An arginine, set just after a proline and a glycine in a loop, was the most distinctive residue of this site on a response regulator transcription factor from Streptosporangiaceae. The site also took in a largely nonpolar helix and a more highly charged patch near the C-terminus.

The target sequence, possibly a single domain of the protein, was: MISVSLIIDNPDLLVIAIASLAADPGCRLLARAGSLPELTERQGDRADVIVVDAALAGPPDGAETLRLLRAAGHRAFALGEDATLVEAPAQSALAPGRLAPAIRALLGVGPQLSGQERAVLLGYASGLTLETAARRAGIQPSTAKKYLERIKRKYADCGRSAYTKVDLARCAREDGLLG

The starting design, a 65-residue minibinder, was: MSEAEKAIEEFYRQGYKLLRKLIKEMRRRGKSLDDIIEFAMDFIKKMGLEAKRLEEEFEEFEEER

Folding the sequences together gives this model.
């Protein structure tokens, strides 16, 4: 569970950000504010992540707010007018308002996978059959199947659904493994 | 990126573009912030359900070769 605070003074963008967080069980909204001082009053700077409207009027404005938060040691990211995180990897910005996948990618919070587990996941999630993914990784198909079961368990331990090939592909994309 | 993944990406992009327009219209009509947030949450949940259904169809199609 990742706690998120929002500093957004644009009503349209605020609605999308709140709704996006509410739709994802891996994130929760801690506090929202129209400015950095207001967020601090609400103790929202205690969140794991602080998302700041890049166009925040302030004072302080969006750029200065980010600078101050980062100088204080916070994980703070800019939200663009299209509801994407500016610093996120391209695949995490595929859909405006899908904040939680972008946050996970920026934090690098995917499960720890061995090199062999990662190789099997990348092949399988990219569309290869399990047999082809196993050949590419230089292991037997039965061994690759065991690795997929471990990968699924590791994602489940993080509270993330990984039952299907499509689920695994989604998880890998969200973690920045597929590009 | 697969063609299926590109299609799902485009589905989300168009859905959020429409949602943004609907939010602007609801604000112009004087709907409360709470009502608009509730609408947006429902809209996003429905988009996610449809995207998951489409992902499952693409997975089934790929497995039928």

The binder's first helix ran past target Asp12, Val15 and Ile16 and the loop bearing Arg98. Its second helix stretched from target Val15 and Ala19 to the patch around Val166. All structures and outcomes here were computed rather than measured, so even the most believable effects on binding remain predictions.

## Variant 1: I23V

I23V shortened binder Ile23, which rested against target Asp12, Val15 and Ile16. The edit was predicted to be tolerated, with no real gain, and the starting design remained the current lead. Valine no longer reached target Ile16, suggesting that this contact was dispensable.

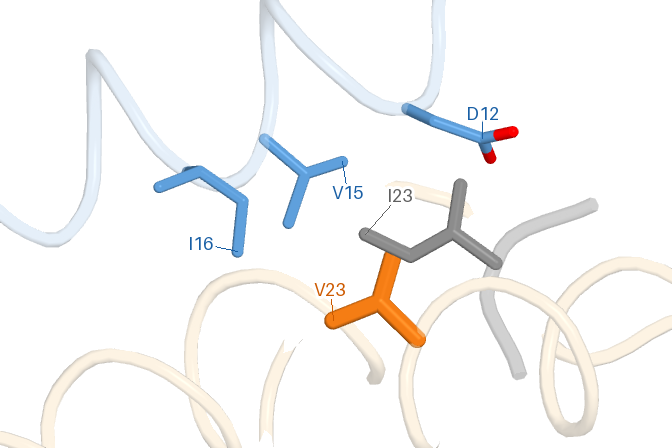
I23V is shown with the old side chain in gray, the new one in orange, and target Asp12, Val15 and Ile16 in blue. These views use one predicted model apiece and draw its polar contacts as dashes; a bond that most other predictions lack is treated as absent in the text.

## Variant 2: E9D, E55S, E59D

Three binder glutamates were shortened. Glu9 had grazed target Leu94, Glu55 had met target Val166 and paired with Arg170, and Glu59 had lain along target Thr164 to Val166. The variant ranked better and became the current lead.

In a shifted pose, Asp9 grazed target Ala95, Ser55 hydrogen-bonded to target Asp167, and Asp59 to the backbone of target Lys165. Short polar groups may have suited this patch, but no edit could be credited individually.

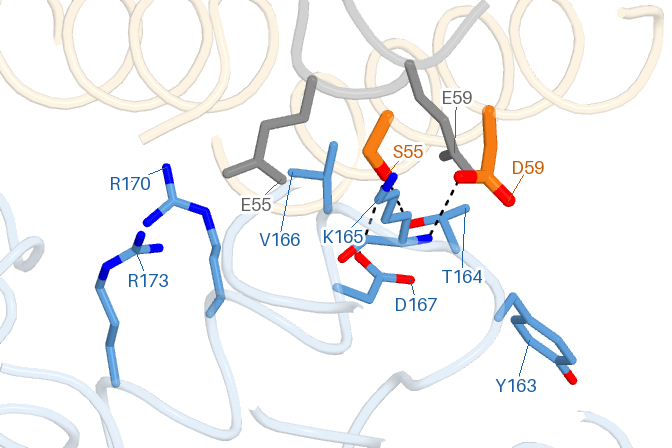
E55S and E59D are shown with target Tyr163 to Asp167, Arg170 and Arg173.

## Variant 3: I23V

I23V was repeated on the current lead, where Ile23 touched target Val15 and Ile16. It was predicted to improve binding and was kept. Valine held on to Val15, while binder Leu19 took up the contact with Ile16. The smaller side chain perhaps suited the shifted pose more than the original one.

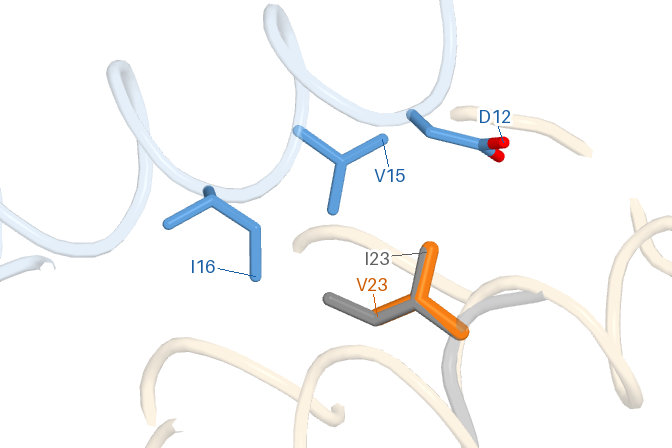
I23V appears beside target Asp12, Val15 and Ile16.

## Variant 4: I36W, A40K, I44L

These edits fell on the second helix, where Ile36 touched target Val15, Ala40 brushed target Val15 and Ala19, and Ile44 covered target Ala19 and Ala23. The variant ranked far worse and was dropped. It could not be placed reliably on the target. A bulky tryptophan or a charged lysine may have disrupted this nonpolar face, though the leucine could also have contributed.

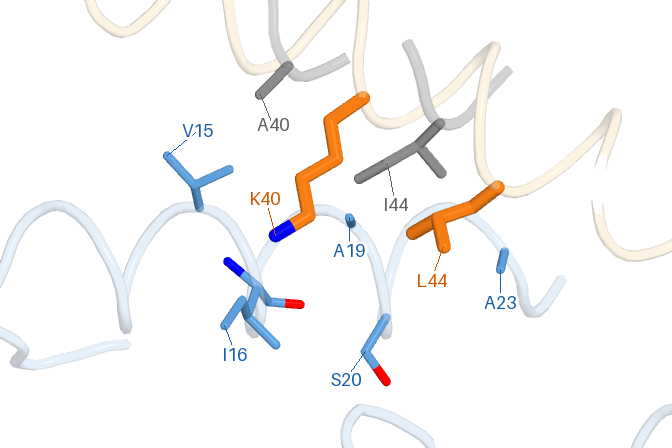
I44L and A40K are shown against target Val15, Ile16, Ala19, Ser20 and Ala23.

## Variant 5: R13Q, L33A, S55E

Before these edits, binder Arg13 leaned on target Pro96 and binder Leu33 on target Val15, while Ser55 met target Thr164, Val166 and Asp167. By the model, the variant was far less likely to bind, and it was set aside. No trustworthy complex emerged. Lost packing and the removal of serine's hydrogen bond were possible causes that could not be separated.

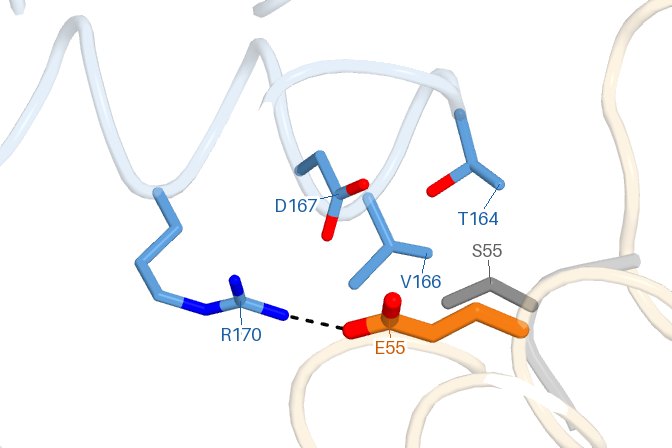
S55E is drawn with target Thr164, Val166, Asp167 and Arg170.

## Variant 6: D9E

D9E restored the original glutamate in place of an aspartate that by now formed a salt bridge with target Arg170. The edit was predicted to be highly advantageous and was carried forward.

Glu9 lay against target Leu94, hydrogen-bonded to the Ala95 backbone and paired with Arg98. Binder Arg20 also gained a hydrogen bond to the backbone of target Asp82. The extra methylene probably let the carboxylate reach the loop. Glutamate had made neither bond in the starting design, so its value seemed to depend on the intervening edits.

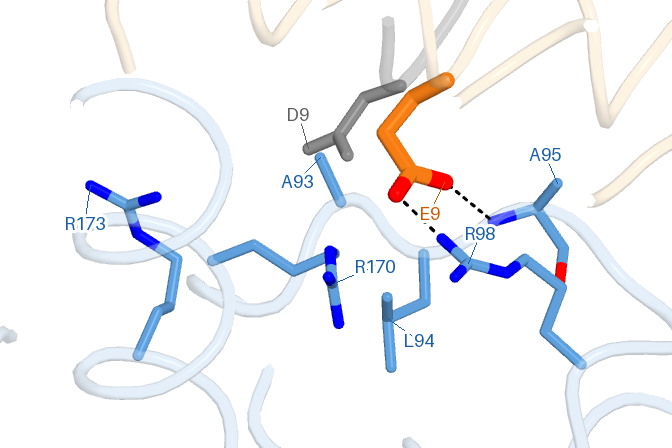
D9E is shown among target Ala93 to Ala95, Arg98, Arg170 and Arg173.

## Variant 7: Y16S, M26L, I44L

Binder Tyr16 had nestled against target Ile16 and Pro96 to Arg98, hydrogen-bonding to the Gly97 backbone. Met26 had no lasting target contact, and Ile44 covered target Ala19, Ser20 and Ala23. Together the edits were predicted to impair binding severely, and none was kept.

Ser16 reached only target Ala95 and Pro96, Leu44 traded target Ala23 for Gly97, and binder Glu9 lost its bonds to the loop. Removal of the aromatic ring was a likely cause, although it was not tested alone.

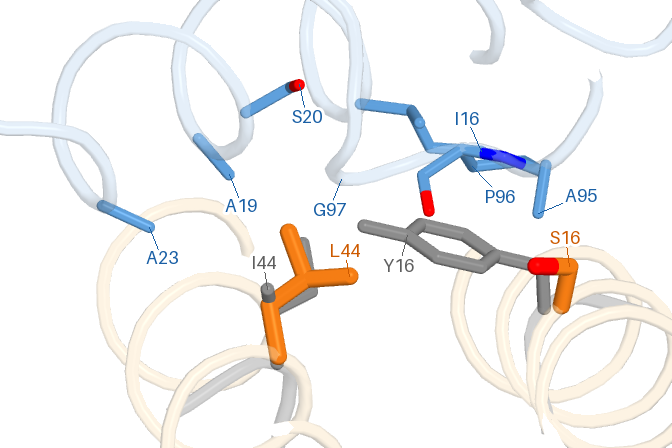
Y16S and I44L appear with target Ile16, Ala19, Ser20, Ala23 and Ala95 to Gly97.

## Variant 8: I8V

I8V trimmed a first-helix residue that only skimmed target Val166. The variant ranked far worse and was discarded. Valine skimmed the same residue, but binder Glu9 and Arg20 lost their hydrogen bonds to the target backbone. The local contacts did not explain so large a fall.

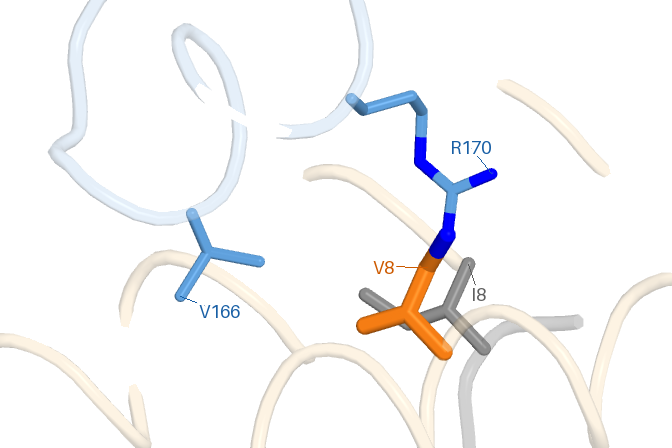
I8V is shown near target Val166 and Arg170.

## Variant 9: D59M

D59M put a long nonpolar side chain where Asp59 lightly touched target Thr164 to Val166. It was predicted to be very damaging, and the current lead stood. Methionine met target Leu148 in a shifted pose, and binder Glu9 and Arg20 again lost their bonds to the target backbone. The new hydrophobic contact may have drawn the binder out of register.

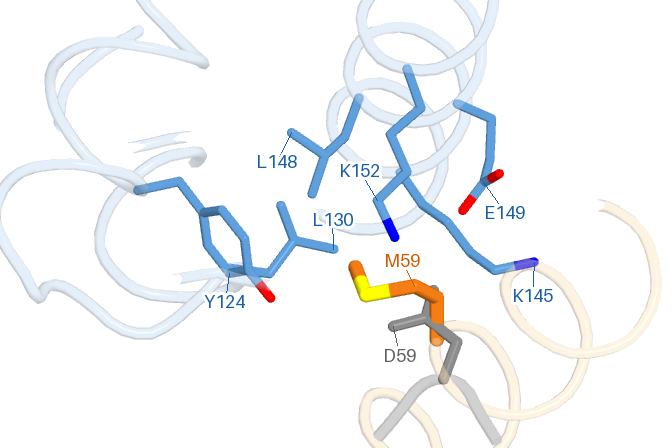
D59M is shown with the old binder laid onto the new pose, near target Tyr124, Leu130, Lys145, Leu148, Glu149 and Lys152.

## Variant 10: I36Y

I36Y replaced a second-helix isoleucine resting on target Val15. The model judged the variant much less likely to bind, so it was not retained. Tyrosine still touched Val15, but binder Lys45 came away from target Ala23. A rigid ring may have pried at the helix, consistent with the earlier tryptophan variant.

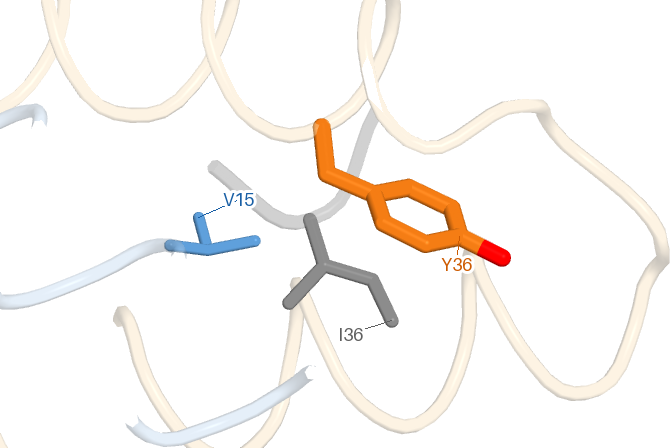
I36Y is drawn next to target Val15.

## Variant 11: M1Q

M1Q changed the binder's first residue, which brushed target Ala93 and Arg173. The variant ranked far worse and was dropped. Glutamine found no stable partner, and binder Glu9 and Arg20 lost their polar bonds to the target. Methionine may have helped seat the helix end, though its faint contacts hardly accounted for the effect.

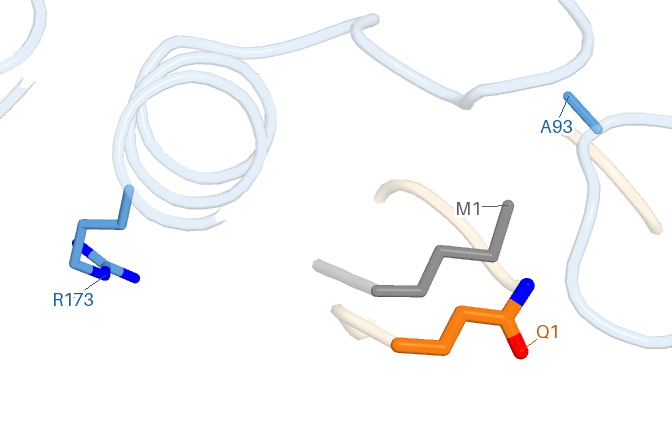
M1Q appears with target Ala93 and Arg173.

## Variant 12: E63D

E63D shortened a residue in the binder's tail that had no persistent target contact. Predicted binding was essentially unchanged, and the current lead stayed. Asp63 was equally unengaged, which probably explained the result. A new hydrogen bond from binder Glu64 to target Tyr124 brought no evident benefit.

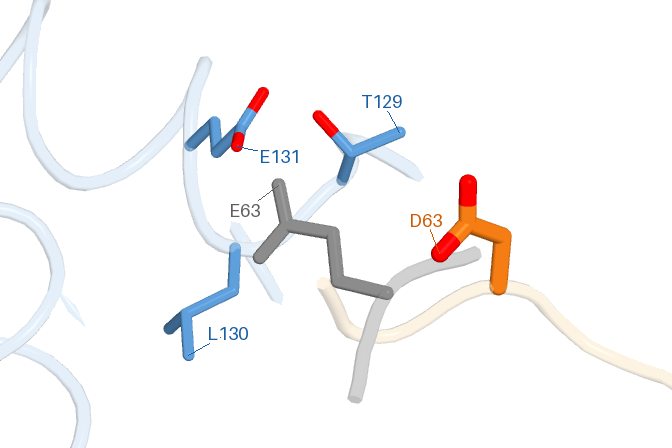
E63D is shown with target Thr129, Leu130 and Glu131.

## Variant 13: I8V, Y16F, I36R

Binder Ile8 had skimmed target Val166, Tyr16 had lain against target Ile16 and Pro96 to Arg98, and Ile36 had rested on target Val15. The combination was predicted to improve binding and became the current lead.

Phe16 kept the ring's packing without the hydrogen bond to target Gly97, suggesting that the hydroxyl was unnecessary. Arg36 still touched Val15, perhaps through a flexible stem that fitted more easily than a ring, and binder Lys24 gained contact with target Asp12. Val8 made no lasting contact. The gain could not be assigned to one edit, and the contacts did not reveal why I8V was accommodated here.

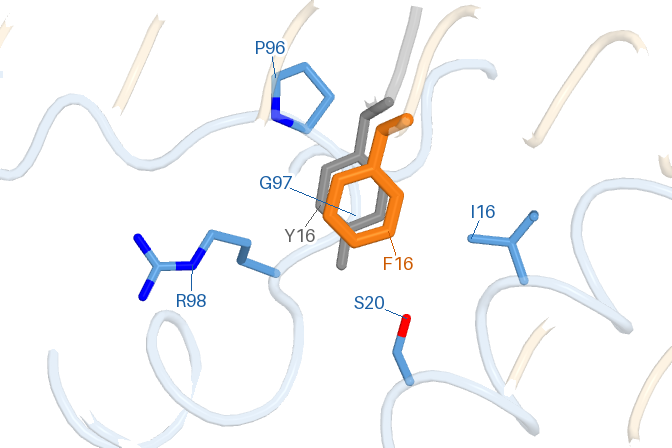
Y16F is shown against target Ile16, Ser20 and Pro96 to Arg98.

## Variant 14: I44F

I44F enlarged the binder residue covering target Ala19, Ser20 and Ala23. A severe impairment of binding was predicted, and isoleucine was retained. Phenylalanine additionally reached target Gly97, but binder Glu9 lost its loop bonds and binder Leu19 left target Ile16. The same changes had accompanied leucine in variant 7, so both replacements may have crowded the loop.

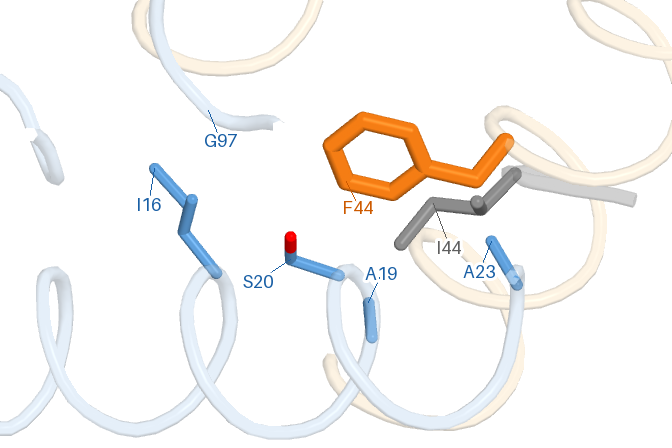
I44F is drawn with target Ile16, Ala19, Ser20, Ala23 and Gly97.

## Variant 15: Y12F

Y12F removed the hydroxyl from a first-helix ring lying against target Arg98. The variant ranked worse and was not kept. Phenylalanine touched target Ala95 as well as Arg98, while binder Glu9 lost its hold on the loop. The hydroxyl may have kept the ring in a position that left room for the glutamate.

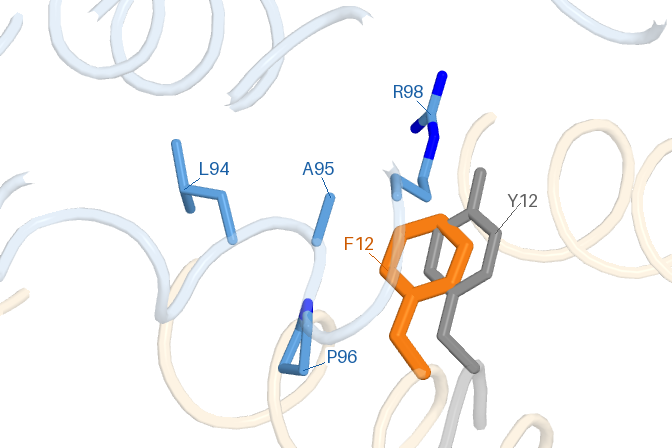
Y12F appears beside target Leu94, Ala95, Pro96 and Arg98.

## Variant 16: K21R

K21R exchanged basic residues at a first-helix position with no regular target partner. The edit was predicted to be tolerated but offered no advantage and was not adopted. Arginine likewise stayed clear of the target, so the interface presumably felt little difference.

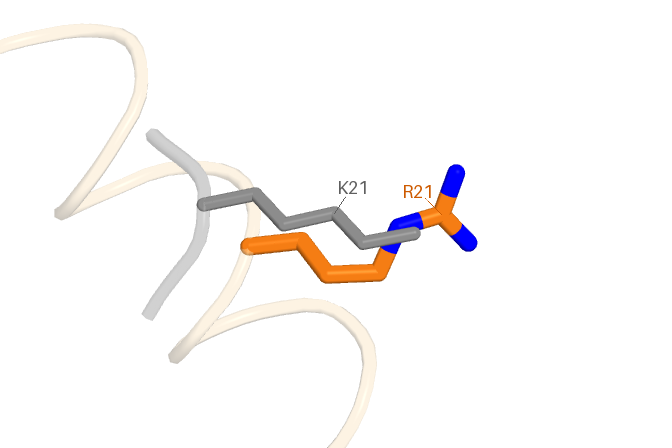
K21R is shown alone, with no target residue near enough to draw.

## Variant 17: A4G, K21R, M41L

Binder Ala4 had grazed target Val166, Lys21 had been unengaged, and Met41 had covered target Ala19 and Ala22. The variant ranked about level with the current lead, which stayed in place.

Gly4 and Arg21 behaved like their predecessors, while Leu41 moved to target Ala22 and Ala23. Binder Glu9 lost its loop bonds, a loss perhaps offset by new contacts from binder Val23 to target Ile16 and binder Glu56 to target Thr164.

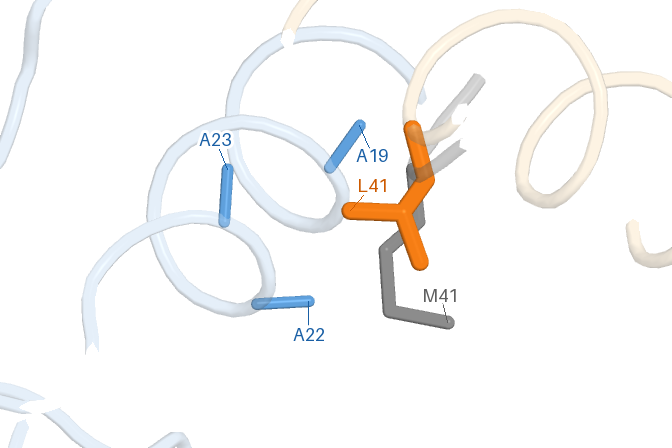
M41L is shown beside target Ala19, Ala22 and Ala23.

## The final design

Variant 13 was the overall best and ranked far better than the start, with a confidently predicted interface. It carried I8V, Y16F, I23V, I36R, E55S and E59D.

Its sequence was: MSEAEKAVEEFYRQGFKLLRKLVKEMRRRGKSLDDRIEFAMDFIKKMGLEAKRLSEEFDEFEEER

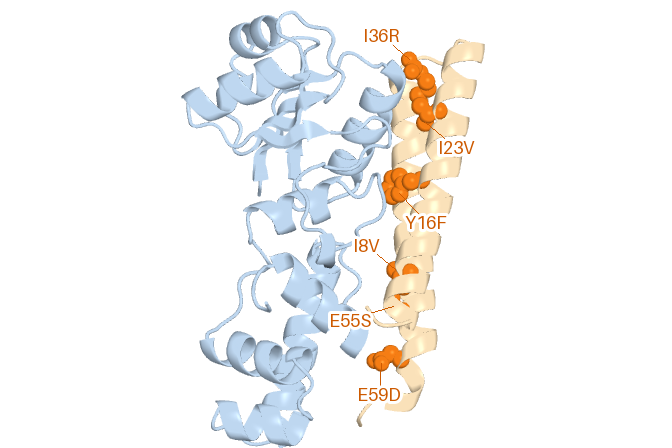
The final complex is shown with the target in pale blue, the binder in pale orange and the side chains that differ from the start as orange spheres.

At the target's Leu94 to Arg98 loop, the predictions favored a glutamate at binder position 9, a tyrosine at 12 and an aromatic ring at 16. Glutamate had the clearest support, although losing its bonds did not always lower the ranking. Along the target's nonpolar helix, they favored valine at 23, isoleucine at 44 and a nonaromatic side chain at 36, with methionine or leucine accepted at 41. Near target Thr164, short polar residues at 55 and 59 were preferred, on evidence drawn mostly from combined edits. Binder Glu5 and Arg27 formed salt bridges with target Arg173 and Asp12, respectively, but were never varied.

The predictions disfavored aromatic rings at binder positions 36 and 44, methionine at 59 and glutamine at 1, as well as trimming Ile8 on its own. Conservative edits at the unengaged positions 21 and 63 made little difference.